# A nanobody against a HicB-like antitoxin

The target, a HicB-like antitoxin domain from a toxin-antitoxin system, poses a problem of mixed chemistry. Its site combines strand backbone that can form hydrogen bonds, a helix bearing nonpolar side chains, and charges of both signs. A binder has to cover the nonpolar surface while finding partners for any polar groups it shields from water.

Target sequence: MTKLRYPVLVSPLLPEDGGGFLATVPDLPGCMSDGETPQDAISNVQDAIESWIEAAHDVGRDISQPSLQAALG

Starting nanobody (VHH) sequence: QVQLQESGGGLVQAGGSLRLSCKASGITSRITRTTWYRQAPGKERELVALIEIDGTADTVDSVKGRFTISRDNVQNTVYLEMNNLKPEDTAVYYCNALTYIRNAEYWGQGTQVTVSS

The predicted pose of the binder on its target:
């Protein structure tokens, strides 16, 4: 089986928030990570996804499947 | 750049209650999850309870119904209320804060909970 792929939203952080970019995972509430570049944020959020899923298993939380949206193309 | 201070541990009789506190200082607005772990002698550290930035709180099955995690955003403090304590709950309890900054995690020093029969 292939690893599930979660959509990631990347947006710039304001200078007062440290600058750089924030990657969030809409299907996994609270799952996010930053990076100096969009590529770094996307890479770092993969580790956050793994940690989110591990914690979800530990507490018996249902894990949302990755969303498939036609509007994303 | 987050500091965590646990308090509230101690010695308690089985069936008793304790409330642990985890006070956060520093850049606390970056915290996405606060987690309580515990580690008994000779065992691996295990997750006990967590609370997400949106307030969603969960506990592991072994403490469900007995432990409650909550947060006071004014005091920047996360609580673990432990009721009906059992000798098996004896451990050092650690507070952990996960931030979105490089997935950095911060740990408190731990607080000892000892439950006597």

Residues are numbered sequentially along each chain, not by an antibody scheme. All structures and binding effects here are computed, and only experiment could confirm them.

The starting design is the first lead, and each mutant is made from the current lead and compared with it. At the outset, the binder's CDR3 lies against target strand residues M32 to D34, its CDR2 meets target V59 and R61, and its CDR1 touches target D17, M32 and W52.

1. N103→S, when placed in the current lead, shifts predicted binding unfavorably. In CDR3, the asparagine hydrogen-bonds to target S33 and to the backbone of target N44, linking a strand and a helix. Serine keeps only the bond to S33, probably because it is too short to span the two.

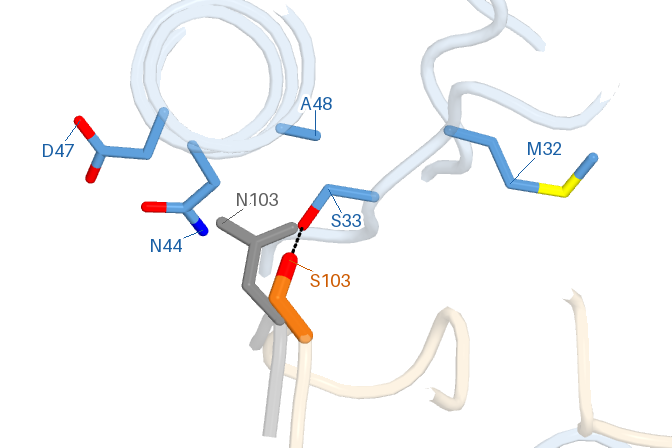
N103→S beside target S33 and N44, with the old side chain gray, the new one orange and target residues blue. Each close-up shows one of several predicted models, with close polar atoms joined by dashes; the text counts only contacts that most of the models share.

2. Relative to the current lead, I101→P is predicted to bind far worse. This CDR3 isoleucine only grazes target D34, yet the mutant has no reliably modelled binding arrangement. Both neighbors in the loop use their backbones to hydrogen-bond to the target strand, and proline's rigid ring may prevent the shape this requires.

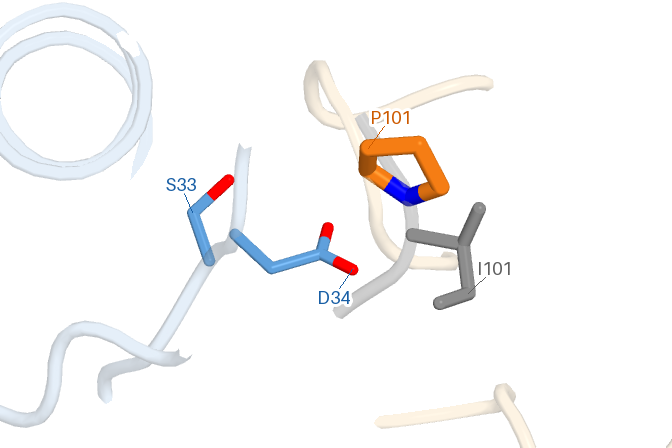
I101→P near target S33 and D34.

3. When R102→N is introduced into the current lead, predicted binding is essentially unchanged. The CDR3 arginine makes a salt bridge with target D34 and also hydrogen-bonds to it through its own backbone. Asparagine retains just the backbone bond, which suggests that the charge pair contributes little. The lead keeps arginine.

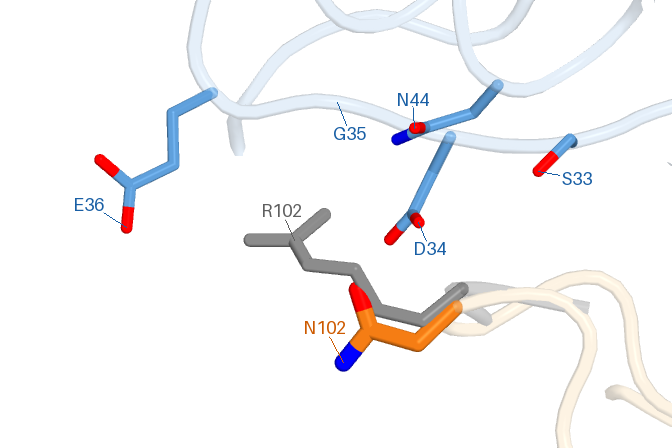
R102→N with target S33, D34 and E36.

4. For R33→V, the computed change in binding is a large decrease. The CDR1 arginine packs against W52 on the target helix, although it also lies near the like charge of target R61. Valine removes that charge, but the complex can no longer be modelled with confidence. A short, branched side chain may simply fail to reach the helix.

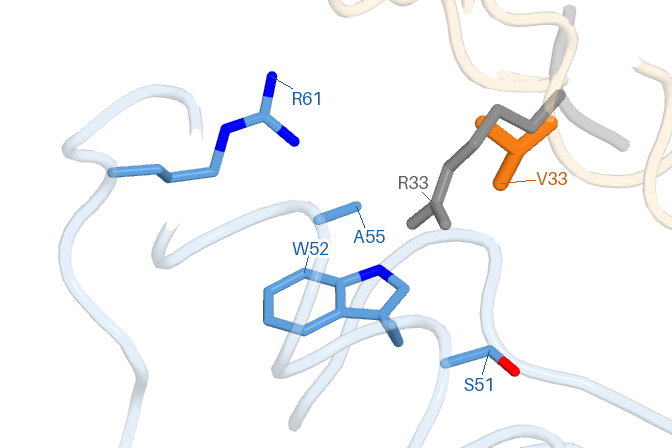
R33→V facing target S51, W52 and R61.

5. The interaction made by the R33→W mutant is predicted to lose much strength against the current lead. Tryptophan offers ample surface to replace arginine's packing with target W52, yet again no dependable complex emerges. Size alone is apparently insufficient, and the position may need arginine's slender, flexible chain and polar tip.

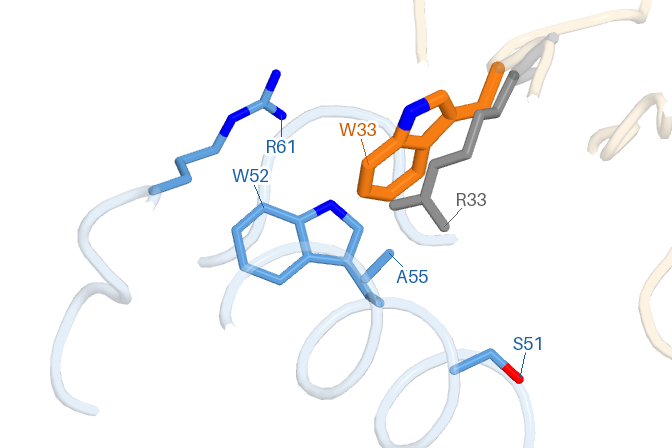
R33→W among target W52, A55 and R61.

6. R102→Y, placed in the current lead, moves predicted binding in an unfavorable direction. Like asparagine, tyrosine keeps the backbone hydrogen bond to target D34 and gives up the salt bridge, so the contacts do not explain why it fares worse. A bulky ring may suit this acidic edge of the site poorly.

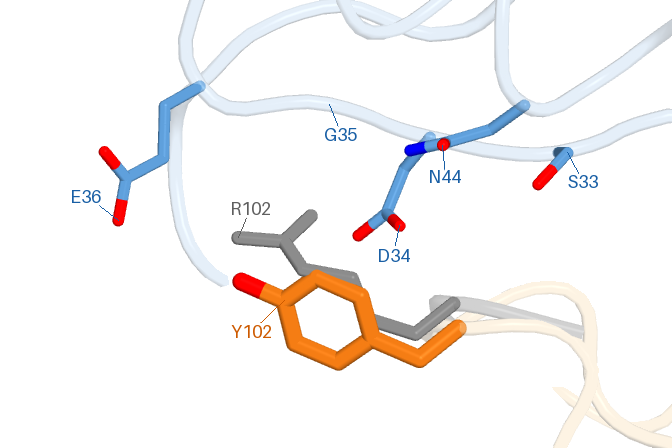
R102→Y alongside target D34, G35 and E36.

7. Compared with the current lead, L50→P is expected to bind worse. Both leucine and proline at this CDR2 position pack against target V59. Binder R33 even gains a hydrogen bond to target S51 and escapes the nearby charge of target R61. These changes do not account for the loss, which may come from proline straining the binder's backbone.

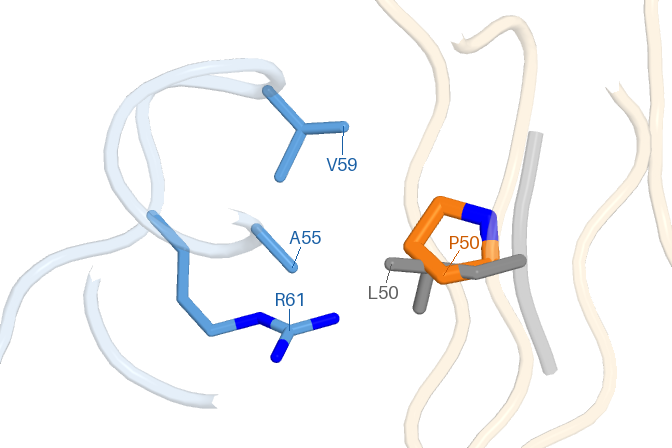
L50→P opposite target A55, V59 and R61.

8. When Y100→V is introduced into the current lead, predicted binding is greatly weakened. The CDR3 tyrosine rests on target L22 and M32, while its backbone hydrogen-bonds to target S33 and to the backbone of D34. With valine, the binder's placement becomes uncertain. The small side chain probably leaves too much of this patch uncovered to anchor the loop.

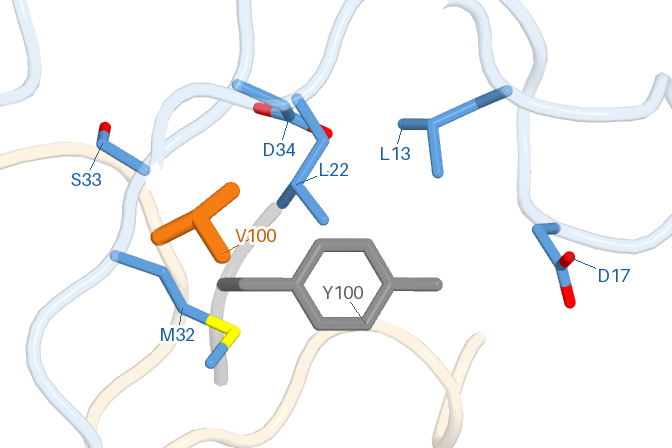
Y100→V over target L22, M32, S33 and D34.

9. For T32→D, the predicted effect on binding is a steep decline. This CDR1 threonine packs against target M32, and the aspartate mutant yields no trustworthy model of the complex. A likely reason is that a carboxylate pressed against methionine gives up its surrounding water without receiving a polar partner in return.

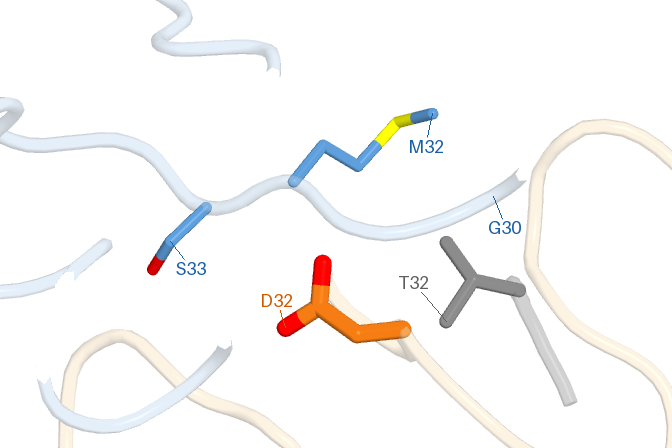
T32→D next to target G30 and M32.

10. The interaction made by the E52→Y mutant gains predicted strength over the current lead. In CDR2, glutamate packs against target R61 and forms a salt bridge with it, whereas tyrosine lies against target G30 and W52. Binder R33 also gains a hydrogen bond to target S51 and is no longer close to R61. The same R33 changes accompanied the poorer L50→P mutant, so the new aromatic packing is the likelier source of the gain. This mutant becomes the current lead.

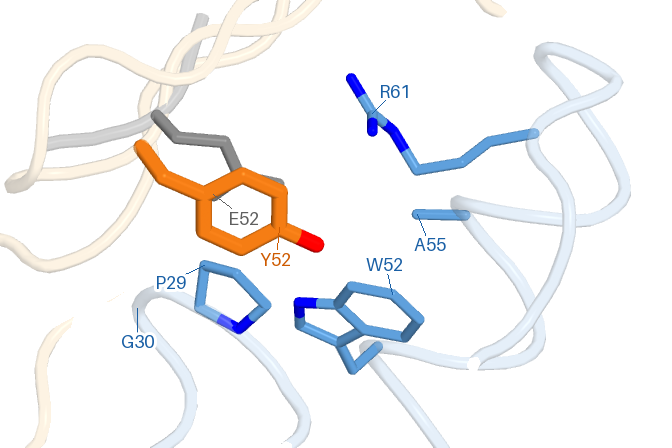
E52→Y amid target G30, W52 and R61.

11. L50→K, when placed in the current lead, shifts predicted binding sharply for the worse. Leucine supplies a nonpolar partner for target V59, and with lysine no credible bound arrangement is found. Burying a charged amine against this hydrophobic stretch of helix is probably too costly.

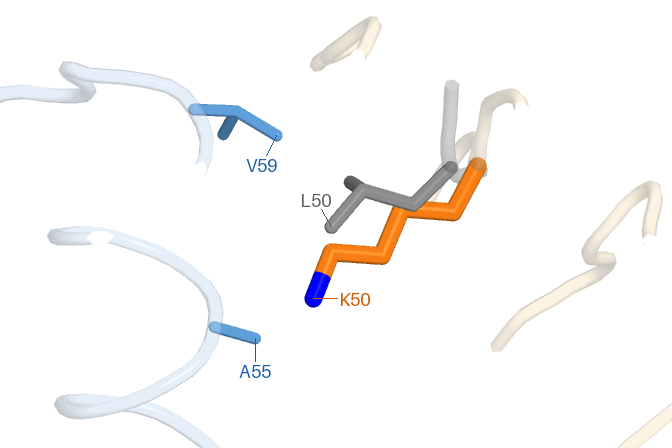
L50→K near target A55 and V59.

12. Relative to the current lead, Y100→L is predicted to bind worse. Leucine still covers target L22 and M32, but it packs against S33 in place of D34 and loses the backbone pairing with D34. Elsewhere, binder R30 loses a hydrogen bond to the backbone of target E16, while binder R102 gains a salt bridge with target E36. Leucine does less harm than valine, yet nonpolar packing alone seems unable to replace tyrosine.

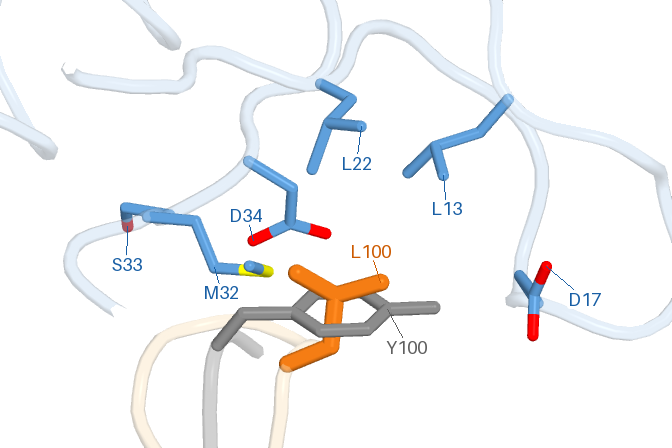
Y100→L against target L22, M32 and S33.

13. When T56→G is introduced into the current lead, predicted binding is improved. This CDR2 position makes only glancing contact with target R61 before and after, so the contacts offer no explanation. Glycine may let the loop adopt a more comfortable backbone conformation. The mutation is carried forward alongside E52→Y.

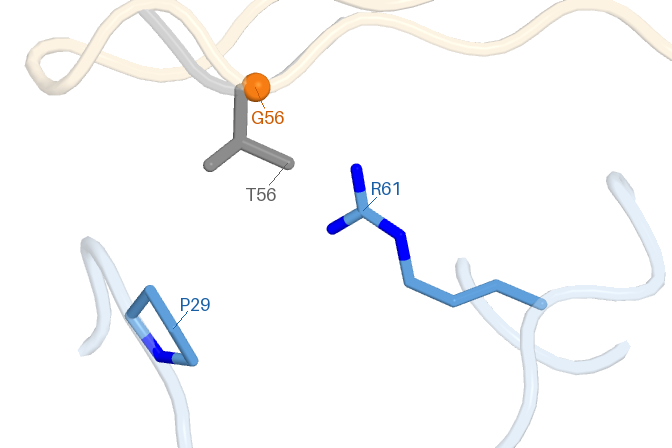
T56→G in the vicinity of target P29 and R61.

14. For Y100→R, the computed change in binding is negligible. In the current lead, tyrosine packs against target L22, M32 and D34, hydrogen-bonds to the backbone of D17 and pairs its own backbone with that of D34. Arginine preserves these hydrogen bonds, packs against target L13 and M32, and adds a salt bridge with D34 and a backbone bond to S33. Binder V60, however, loses contact with target V59. A long side chain with a polar end seems to be what both residues offer. Tyrosine stays.

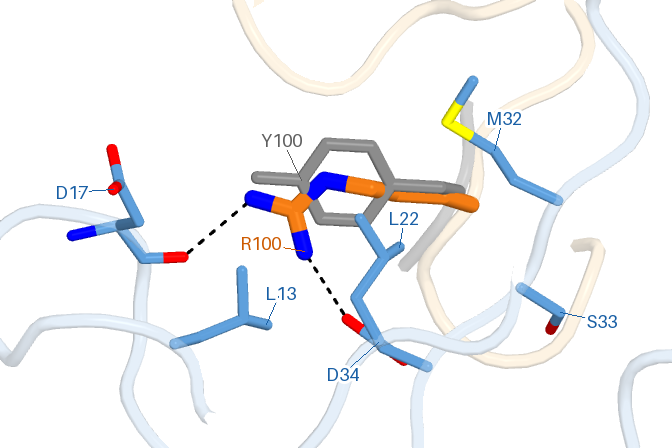
Y100→R with target L13, D17, M32 and D34.

15. The interaction made by the R33→T mutant is expected to be much weaker than that of the current lead. Arginine now hydrogen-bonds to both the side chain and the backbone of target S51. Threonine, like valine and tryptophan, leaves the binding geometry unresolved. Its hydroxyl can form hydrogen bonds, but probably lies too far from the helix.

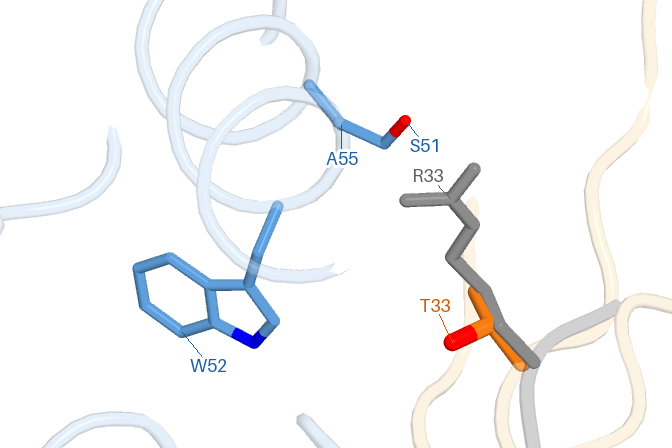
R33→T across from target S51, W52 and A55.

16. T32→I, placed in the current lead, leaves predicted binding about where it was. Isoleucine packs against target M32 as threonine does. Binder Y52 gains contact with target R61, while binder R30 loses its contacts with target E16 and D17, and binder R33 its bond to the target S51 backbone. Given the result with aspartate, the position appears to favor an uncharged side chain, with or without a hydroxyl. Threonine is retained.

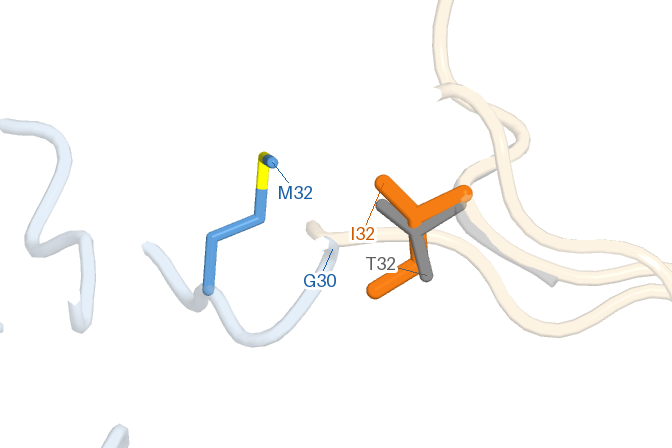
T32→I beside target G30 and M32.

17. Relative to the current lead, T59→L is expected to bind less well. Either residue at this CDR2 position merely brushes target V59. Binder D58 gains packing with target R61, but binder L50 loses contact with target A55. The larger side chain may disturb how its neighbors sit on the helix without adding useful contact of its own.

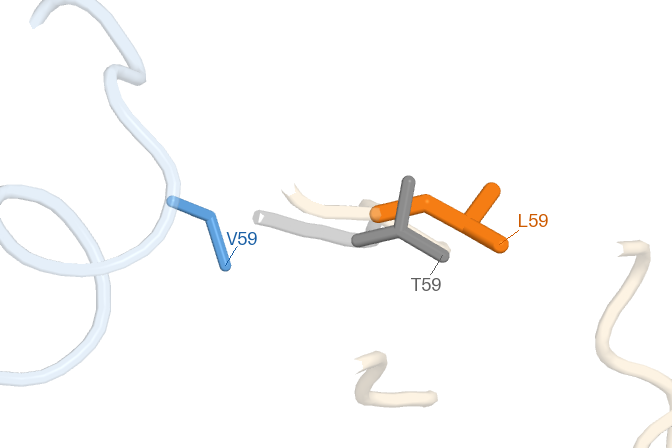
T59→L close to target V59.

18. When I101→T is introduced into the current lead, predicted binding improves. Like isoleucine, threonine has only marginal contact with target D34, so no new interaction explains the gain. It may suit a largely exposed position better while preserving the backbone shape that proline would disrupt. This mutant becomes the lead.

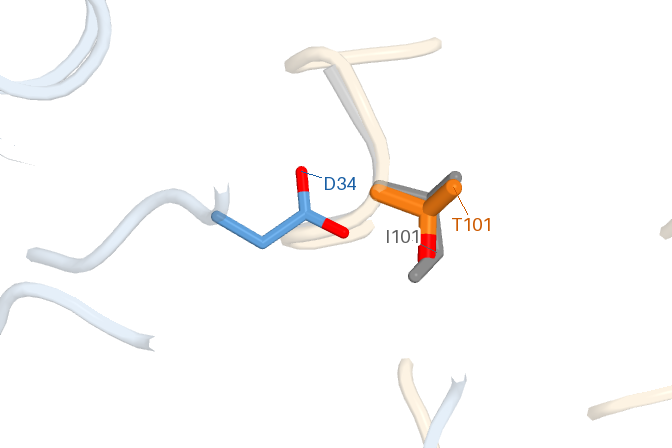
I101→T next to target D34.

The best design combines E52→Y, T56→G and I101→T, and is predicted to bind far better than the starting nanobody, with a confidently modelled interface.

Final sequence: QVQLQESGGGLVQAGGSLRLSCKASGITSRITRTTWYRQAPGKERELVALIYIDGGADTVDSVKGRFTISRDNVQNTVYLEMNNLKPEDTAVYYCNALTYTRNAEYWGQGTQVTVSS

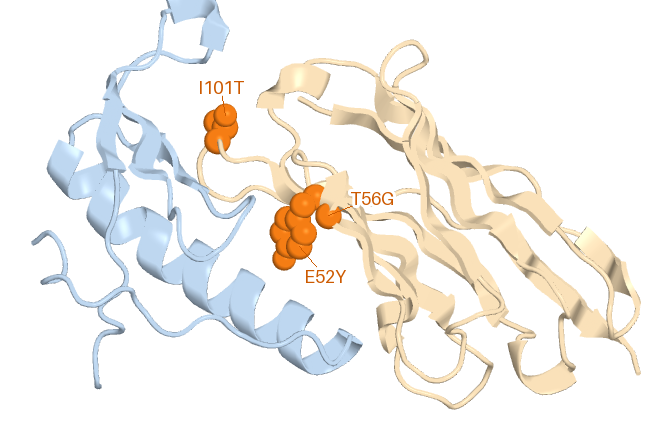
The final complex, with the target pale blue, the binder pale orange and the side chains that differ from the start as orange spheres.

Along the target strand, the predictions favor a long, polar-ended side chain at binder position 100, tyrosine or arginine, that covers target M32 and reaches D17 while its backbone pairs with D34. Binder position 32 needs an uncharged partner for target M32, and asparagine at 103 links target S33 to N44. Threonine is preferred at binder position 101, while 102 accepts arginine or asparagine.

Along the target helix, they favor binder R33 reaching target S51, binder L50 covering target A55 and V59, and binder Y52 against target G30 and W52. At the margin, glycine at binder position 56 and threonine at 59 are preferred.

The changes to avoid, by these predictions, are charges against target M32 or V59, proline at binder positions 50 or 101, tyrosine at 102, shorter side chains at 100 or 103, and replacement of R33. Salt bridges from binder positions 52 and 102 appear dispensable, so close packing and well-placed hydrogen bonds seem to matter more here.